Designing a nanobody against a plasmid stabilization protein

The target was a plasmid stabilization protein from Pseudomonadota: MKIVFEPLARAEFIEAARWYAAEAGRIYAADFRNEVHRTLTMASEHPAMGTPANNNTRQLVVHRYPYSIVYRTASETLHVIAVAHHSRRPGYWVGRR

The starting binder was this nanobody, numbered sequentially along its chain: EVQLVESGGGLVQPGGSLTLSCAASGFTLINSINAWYRQAPGKKRELVAGILSSGDLLYMDSVKGRFTISRDNAKNSVYLQMNSLRAEDTAVYYCATLQPRGYKINEVWGQGTLVTVSS

Here is the predicted structure of the unmutated complex.
């Protein structure tokens, strides 16, 4: 299944990785990126595994990090709708496609 | 009683080799970031090599191809094999375990082991 980051989700991912790089350097940013990629692989292989969420989405927690991947599937494609920090209001992404 | 203890430092000639060991007690190394840092006199502590939570390895450019990080889960230990040592590798080497927890990062550090590369 192809994985596509919607523009705002891509921005959230880049910003999160930048935050970890600034706080503890390259190793934290690299570890965070790896855990996000593992989460995306899991969602791609098992799309129904994520917890149902607002606006016909599902979400999976990124292991060891306070982020969830919010996604939906269409046309053999996994669309990443948000890379959501757990302190954000649940469902803040519902205005996104 | 969470603890990391380094060993294996010493004096070695340029081109030589050393193996550093880091034994963990009170916690397991699995599912954490395990790293070696070093601090030369008058310089900031810098990352040398790391094992990410996934098991993937990370090295600073100046040591790539010369140093190898590894972990033995049964011995709860991390190792740094250092080959082709150079004078600029002289530093106190620290073992660290790093665990991101929300906005906080839990860190366990060893006391350090001195490596001197000199003719």
């Amino acid at each position: 299944m192809k994985i596509v980051f919607e523009p705002l989700a891509r921005a959230e991912f880049i910003e999160a990785a930048r935050w970890y790089a600034a706080e503890a350097g390259r190793i934290y940013a690299a570890d965070f990126r790896n855990e996000v990629h593992r989460t995306l692989t899991m969602a791609s292989e098992h799309p129904a595994m994520g917890t149902p969420a607002n606006n016909n989405t599902r979400q999976l927690v990124v292991h060891r990090y306070p982020y969830s991947i919010v996604y939906r599937t269409a046309s053999e494609t996994l669309h990443v709708i948000a890379v959501a920090h757990h302190s954000r209001r649940p469902g803040y992404w519902v205005g996104r496609r | 009683e969470v603890q990391l203890v380094e060993s294996g430092g010493g004096l070695v000639q340029p081109g030589g080799s050393l193996t550093l060991s880091c034994a963990a007690s009170g916690f397991t190394l699995i599912n954490s970031i395990n790293a070696w840092y070093r601090q030369a006199p008058g310089k900031k502590r810098e990352l040398v090599a790391g094992i990410l939570s996934s098991g993937d390895l990370l090295y600073m450019d100046s040591v790539k191809g010369r140093f190898t990080i590894s972990r033995d889960n049964a011995k709860n230990s991390v190792y740094l094999q250092m080959n082709s040592l150079r004078a600029e590798d002289t530093a106190v080497y620290y073992c660290a375990t790093l665990q991101p927890r929300g906005y906080k990062i839990n860190e366990v550090w060893g006391q350090g082991t001195l490596v001197t590369v000199s003719s």

All structures and binding outcomes described here were predicted by computer, and none was measured in an experiment.

The first variant changed binder Leu52 to Arg in CDR2 and Pro100 to Ile in CDR3. Their original contacts were unknown, since the starting design could not be placed reliably on the target. The variant ranked lower. Its placement was also uncertain, leaving the result unexplained.

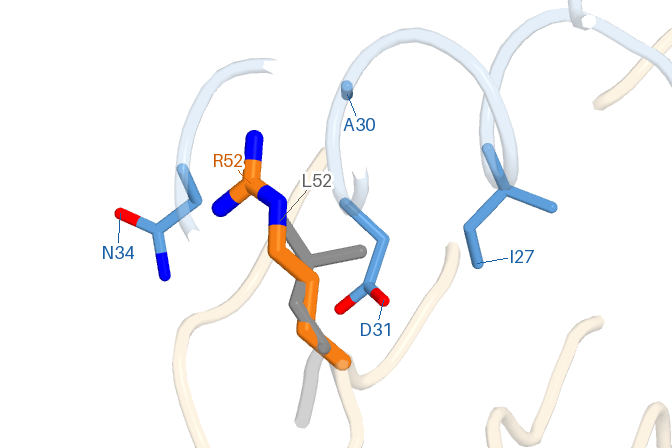
Binder Leu52 to Arg beside target Ile27, Ala30, Asp31 and Asn34, with the old side chain gray, the new one orange and target residues blue. Dashes in these pictures mark polar contacts in a single prediction; the description keeps to bonds found in a majority of the models.

Next came Ser53 to Arg, Ser54 to Thr and Tyr59 to Trp in the binder's CDR2, with Tyr103 to Arg in CDR3. Predicted binding was reduced, again with no dependable structure to interpret.

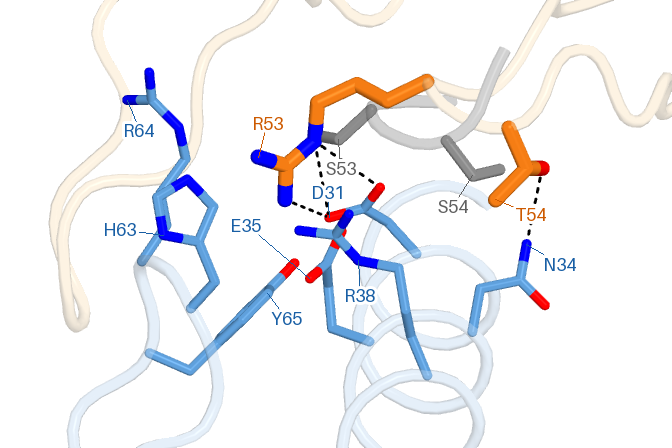
Ser53 to Arg and Ser54 to Thr near target Asp31, Asn34, Glu35 and Arg38.

Another variant of the starting binder combined Leu52 to Arg, Ser54 to Lys, Leu98 to Phe and Pro100 to Thr. It ranked lower, and its contacts could not be established.

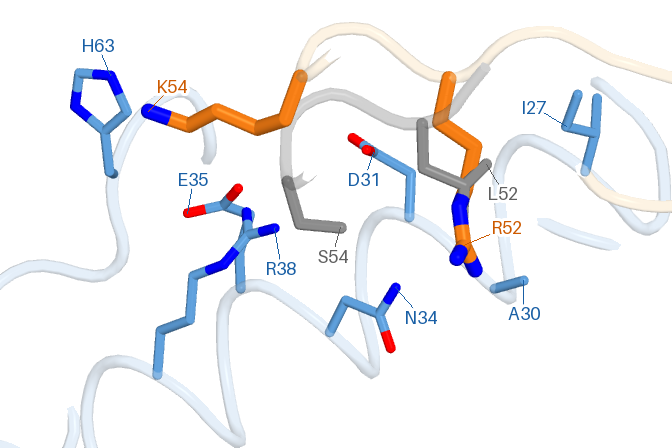
Leu52 to Arg and Ser54 to Lys near target Ile27, Asp31, Asn34 and Arg38.

Binder Leu52 to Lys was then paired with Leu98 to Glu. Predicted binding was reduced, with no clear binding mode, so the starting design remained the current lead.

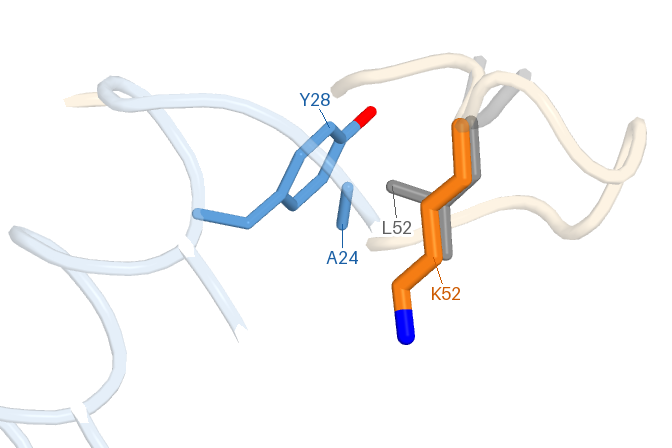
Leu52 to Lys near target Ala24 and Tyr28, with the old binder overlaid on the new pose.

In CDR1, binder Asn31 to Gly and Ser32 to Tyr were tried together. Predicted binding improved, and this variant became the current lead. It had a defined pose, in which the Gly31 backbone hydrogen-bonded to target Arg64 and Tyr32 lay against the same arginine. Glycine may have let the backbone approach while the ring offered a broad packing surface, but neither substitution was tested alone.

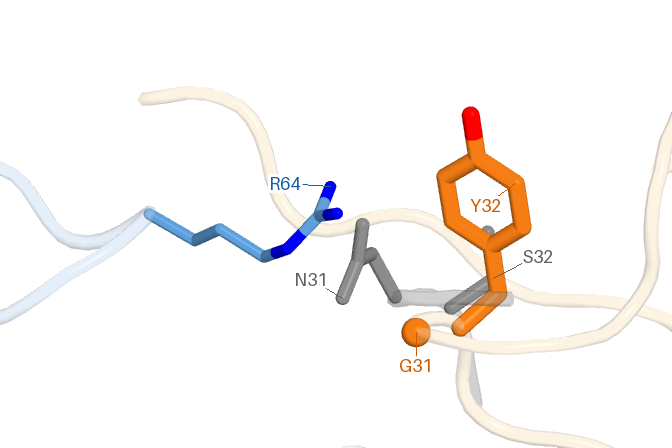
Asn31 to Gly and Ser32 to Tyr beside target Arg64.

Ser53 to Ala and Glu107 to Tyr followed. Binder Ser53 had hydrogen-bonded to target Asp31 through both backbone and side chain, and Glu107 in CDR3 to target Tyr28. The variant ranked lower and could no longer be placed reliably. Losing either side chain's hydrogen bond might have been responsible.

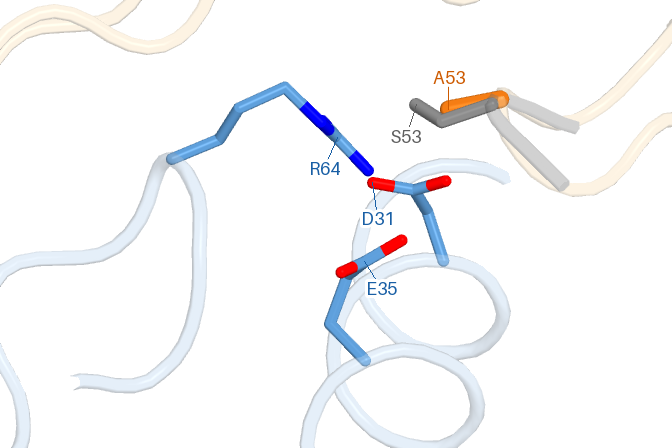
Ser53 to Ala near target Asp31, Glu35 and Arg64.

The binder's CDR3 then received Gln99 to Asn and Arg101 to Glu. Gln99 had made no consistent contact, and Arg101 had only grazed target Arg64. This pair ranked higher and was kept. Asn99 brushed target Tyr28 and Arg64, while Glu101 rested against Arg64 and formed a backbone-to-backbone hydrogen bond with it. Swapping a positive charge for a negative one beside an arginine plausibly helped, although Asn99 may also have contributed.

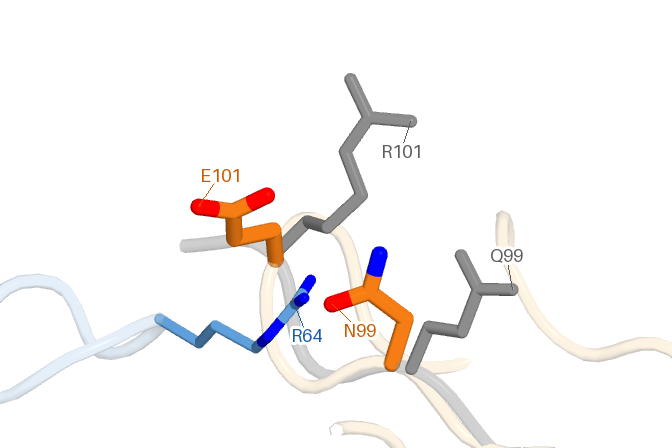
Arg101 to Glu and Gln99 to Asn beside target Arg64.

Ser53 to Thr, on its own, added a methyl group to a binder residue that hydrogen-bonded to target Asp31. Predicted binding was reduced. Threonine retained those bonds, packed against Asp31 and gained a hydrogen bond to target Glu35, so the contacts did not explain the decline.

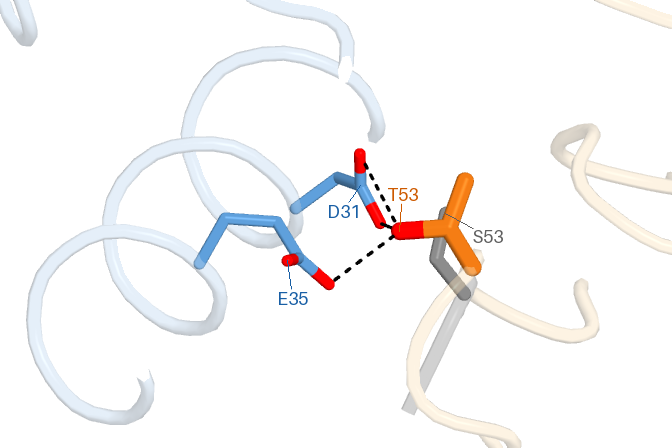
Ser53 to Thr beside target Asp31 and Glu35.

Ile105 to Lys altered a binder CDR3 residue with no lasting target contact. The variant ranked higher and became the current lead. Lysine made no lasting contact either, and the interface offered no reason for the gain.

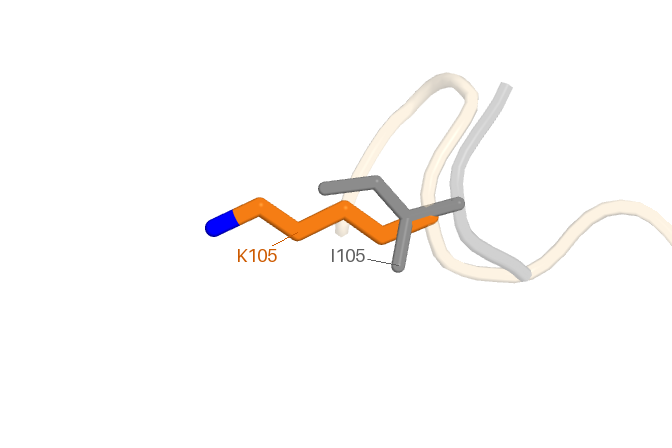
Ile105 to Lys, with no target residue near enough to show.

The next variant carried Tyr32 to Leu, Ser53 to Thr, Tyr103 to Phe and Lys105 to Leu. Binder Tyr32 had leaned on target Arg64, and Ser53 by now bonded to both target Asp31 and Glu35. Binder Tyr103 had packed against target Trp19, Ala24 and Tyr28 and hydrogen-bonded to the Glu23 backbone. The combination ranked lower. Leu32 only skimmed Arg64, Thr53 kept the hydrogen bonds, and Phe103 lay against target Trp19, Tyr20, Glu23 and Ala24. Binder Met60 also lost its contact with target Arg26. Poorer packing against the two arginines was one possible cause.

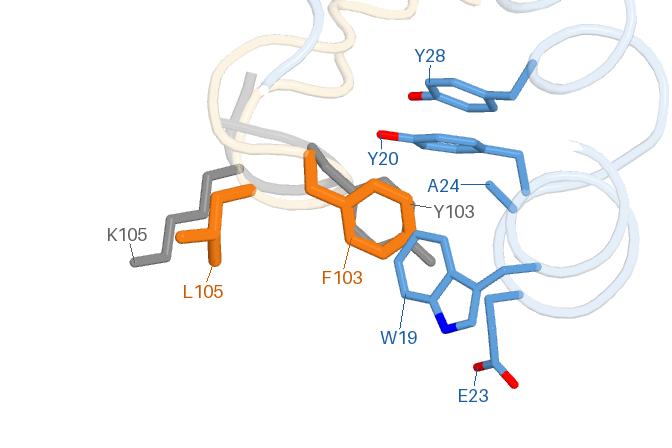
Tyr103 to Phe and Lys105 to Leu, with target Trp19, Tyr20, Glu23, Ala24 and Tyr28.

Binder Asp56 to Asn removed the charge from a CDR2 residue that hydrogen-bonded to target Asn34. Predicted binding was essentially unchanged, and the current lead stayed. The amide kept the bond, suggesting that this contact did not need a charge.

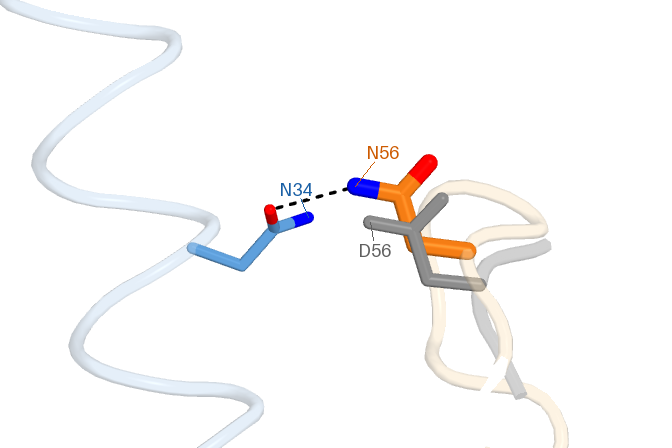
Asp56 to Asn beside target Asn34.

Ser53 to Thr and Asp56 to Asn were then combined, at the binder positions bonded to target Asp31, Glu35 and Asn34. The pair ranked about level with the current lead and was not adopted. The bonds to Asp31 and Asn34 survived, while Thr53 traded the hydrogen bond to Glu35 for packing, apparently with little net effect.

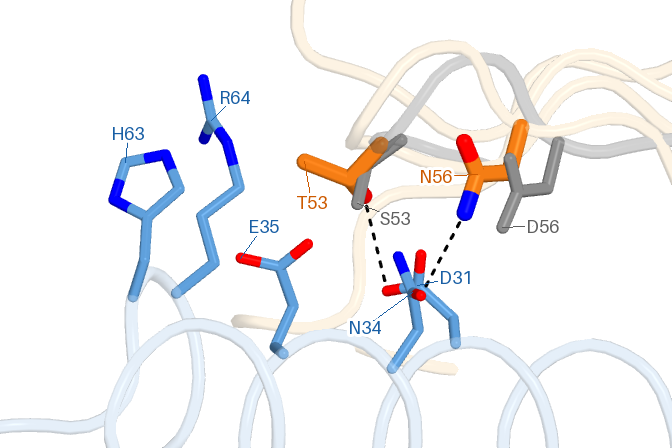
Ser53 to Thr and Asp56 to Asn near target Asp31, Asn34 and Glu35.

Leu52 to Tyr came with the reversion Asn99 to Gln. Binder Leu52 had nestled against target Ile27, Ala30 and Asp31, whereas binder Asn99 had only brushed target Tyr28 and Arg64. Predicted binding was sharply reduced, and no reliable pose emerged. Tyrosine may have been too bulky to sit against the helix, though the reversion could have shared the blame.

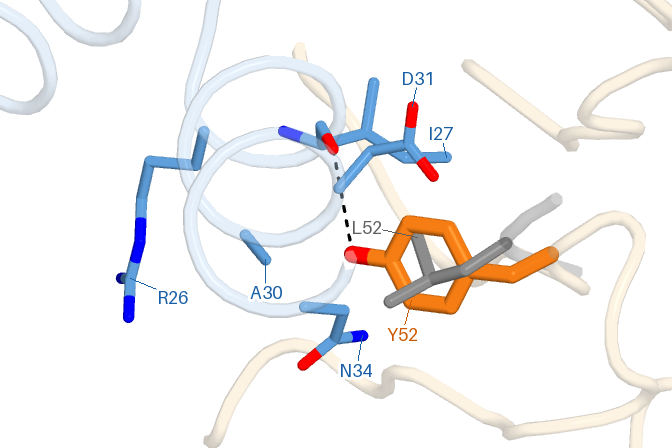
Leu52 to Tyr near target Ile27, Ala30, Asp31 and Asn34.

Another variant joined Leu29 to Ile, Ser53 to Thr, Asp56 to Asn and Tyr103 to Phe. Binder Leu29, in CDR1, had no regular target contact. Ser53 and Asp56 had bonded to target Asp31, Glu35 and Asn34, and Tyr103 had met target Trp19, Glu23, Ala24 and Tyr28. Predicted binding improved, and all four substitutions entered the current lead.

Ile29 still lacked a regular contact, and Thr53 and Asn56 behaved as they had when paired. Phe103 gave up tyrosine's hydrogen bond and packed against target Trp19, Tyr20, Glu23 and Ala24, while both it and binder Ile33 lost touch with target Tyr28. Since the CDR2 pair had been neutral, the gain probably involved Ile29, Phe103 or both. A plain ring could suit this largely nonpolar patch, but Phe103 had also appeared in a lower-ranking variant.

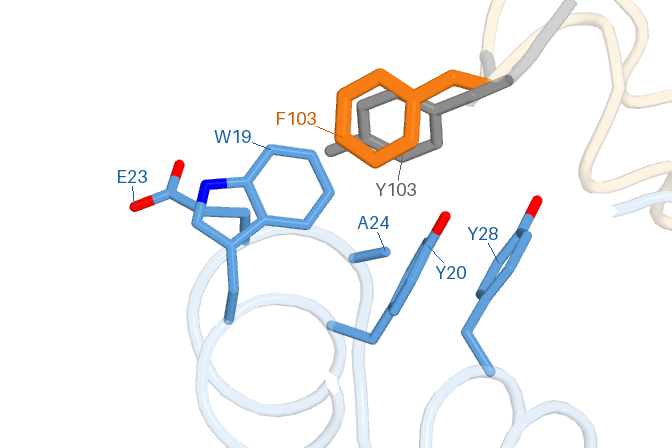
Tyr103 to Phe among target Trp19, Tyr20, Glu23, Ala24 and Tyr28.

Gly31 to Arg, Leu52 to Ile, Pro100 to Leu and Phe103 to Leu were tested together. Binder Gly31 had bonded to target Arg64, and Leu52 had touched target Ile27, Ala30, Asp31 and Asn34. Pro100 had rested against target Tyr28 and Tyr65, and Phe103 on the patch around target Trp19. This variant ranked far lower. Arg31 and Leu103 made no stable contact, Ile52 lost Ile27, and binder Tyr32 and Ser54 came away from target Arg64 and Arg38, respectively. Such losses seemingly outweighed the new contacts, which included Leu100 reaching target Tyr20.

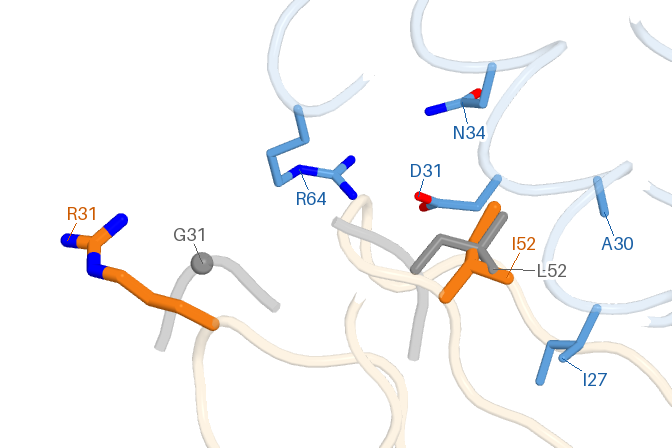
Leu52 to Ile and Gly31 to Arg, with target Ile27, Ala30, Asp31, Asn34 and Arg64.

Ser54 to Glu was paired with Pro100 to Phe. Binder Ser54 had hydrogen-bonded to target Asn34 and touched Arg38, while Pro100 had met target Tyr28 and Tyr65. Predicted binding was greatly reduced. Glu54 kept the hydrogen bond but sat near target Asp31 and Glu35, where like charges probably repelled. Phe100 additionally reached target Tyr20 and Ala24, yet binder Gly31 and Tyr32 both lost target Arg64, perhaps because the larger ring shifted the loops.

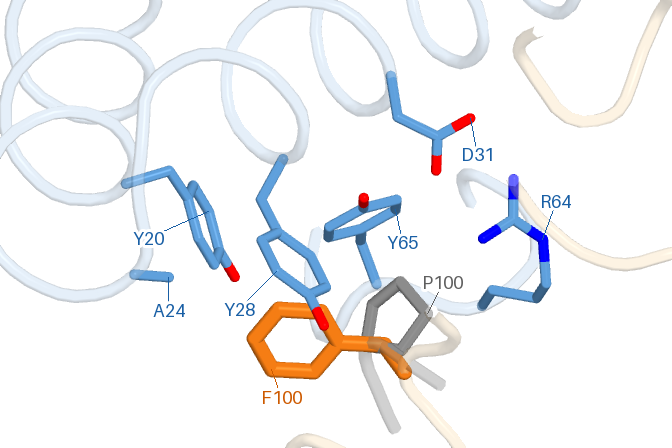
Pro100 to Phe near target Tyr20, Ala24, Tyr28 and Tyr65.

Glu101 to Trp replaced a binder residue that held target Arg64 through packing, a backbone-to-backbone hydrogen bond and, by this stage, a salt bridge. The variant ranked much lower. Tryptophan still lay against Arg64 and hydrogen-bonded to its backbone, but the salt bridge and the pairing of the two backbones were gone. Their loss was the likely cause.

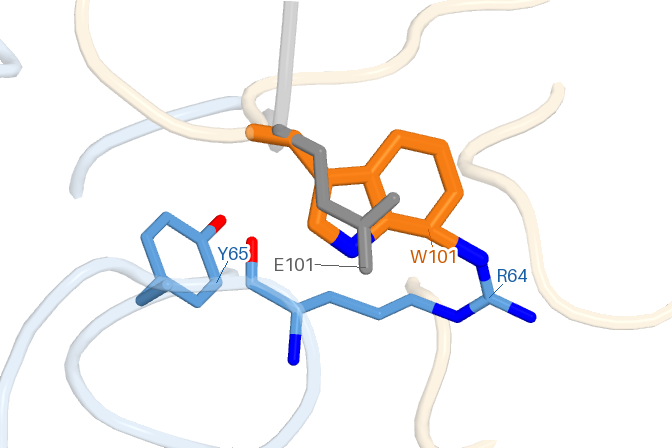
Glu101 to Trp beside target Arg64 and Tyr65.

Leu58 to Arg was tried with Pro100 to Ser. Binder Leu58, in CDR2, had covered target Ile27, and Pro100 had lain against target Tyr28 and Tyr65. A large reduction in predicted binding followed, with no trustworthy pose. Both substitutions put polar groups at nonpolar contacts, and removing proline may also have loosened CDR3.

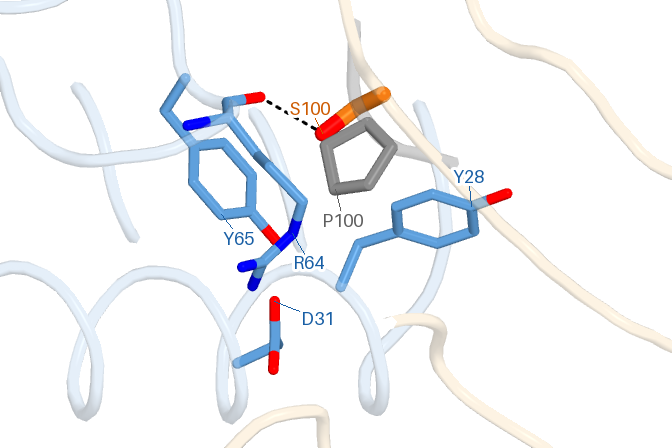
Pro100 to Ser near target Tyr28, Asp31, Arg64 and Tyr65.

A further variant combined Leu52 to Arg, Asn56 to Thr, Phe103 to Leu and Glu107 to Phe. Binder Leu52 and Phe103 had packed around target Ile27 and Trp19, respectively, while Asn56 had hydrogen-bonded to target Asn34 and Glu107 to target Tyr28. It ranked far below the current lead. Its pose was uncertain, and with several contact residues altered, no single cause could be assigned.

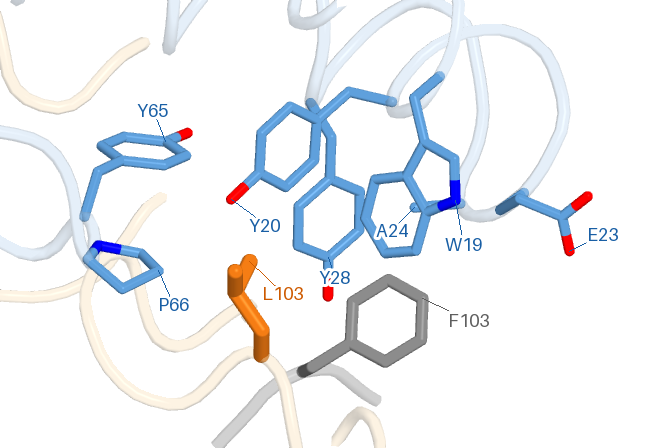
Phe103 to Leu near target Trp19, Tyr20, Glu23 and Ala24, with the variant overlaid on the earlier design's pose.

The best design overall carried Leu29 to Ile, Asn31 to Gly, Ser32 to Tyr, Ser53 to Thr, Asp56 to Asn, Gln99 to Asn, Arg101 to Glu, Tyr103 to Phe and Ile105 to Lys. It ranked far higher than the starting nanobody, and its interface was predicted with moderate confidence.

Its sequence was: EVQLVESGGGLVQPGGSLTLSCAASGFTIIGYINAWYRQAPGKKRELVAGILTSGNLLYMDSVKGRFTISRDNAKNSVYLQMNSLRAEDTAVYYCATLNPEGFKKNEVWGQGTLVTVSS

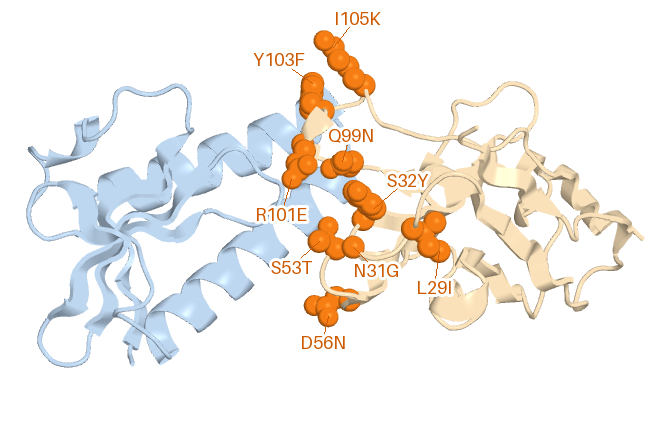
The final complex, with the target pale blue, the binder pale orange and side chains that differ from the start as orange spheres.

The predictions favored a binder that engaged both the target's helical surface and its loop residue Arg64. Around that arginine, they preferred an acidic side chain at binder position 101, with glycine at 31 and an aromatic ring at 32. Nonpolar packing carried much of the rest: binder Ile33, Leu47, Leu52 and Leu58 gathered around target Ile27, binder Leu98 and Pro100 met target Tyr28, and binder Phe103 covered target Trp19, Tyr20, Glu23 and Ala24. Small polar residues at binder positions 53, 54 and 56 supplied hydrogen bonds to target Asp31 and Asn34, as Glu107 did to target Tyr28.

The clearest substitution to avoid was tryptophan at binder position 101. The predictions also disfavored variants that replaced binder Leu52, Pro100 or Glu107, put a charge at 54 or 58, or exchanged the rings at 32 or 103 for leucine, although that evidence came only from combined substitutions.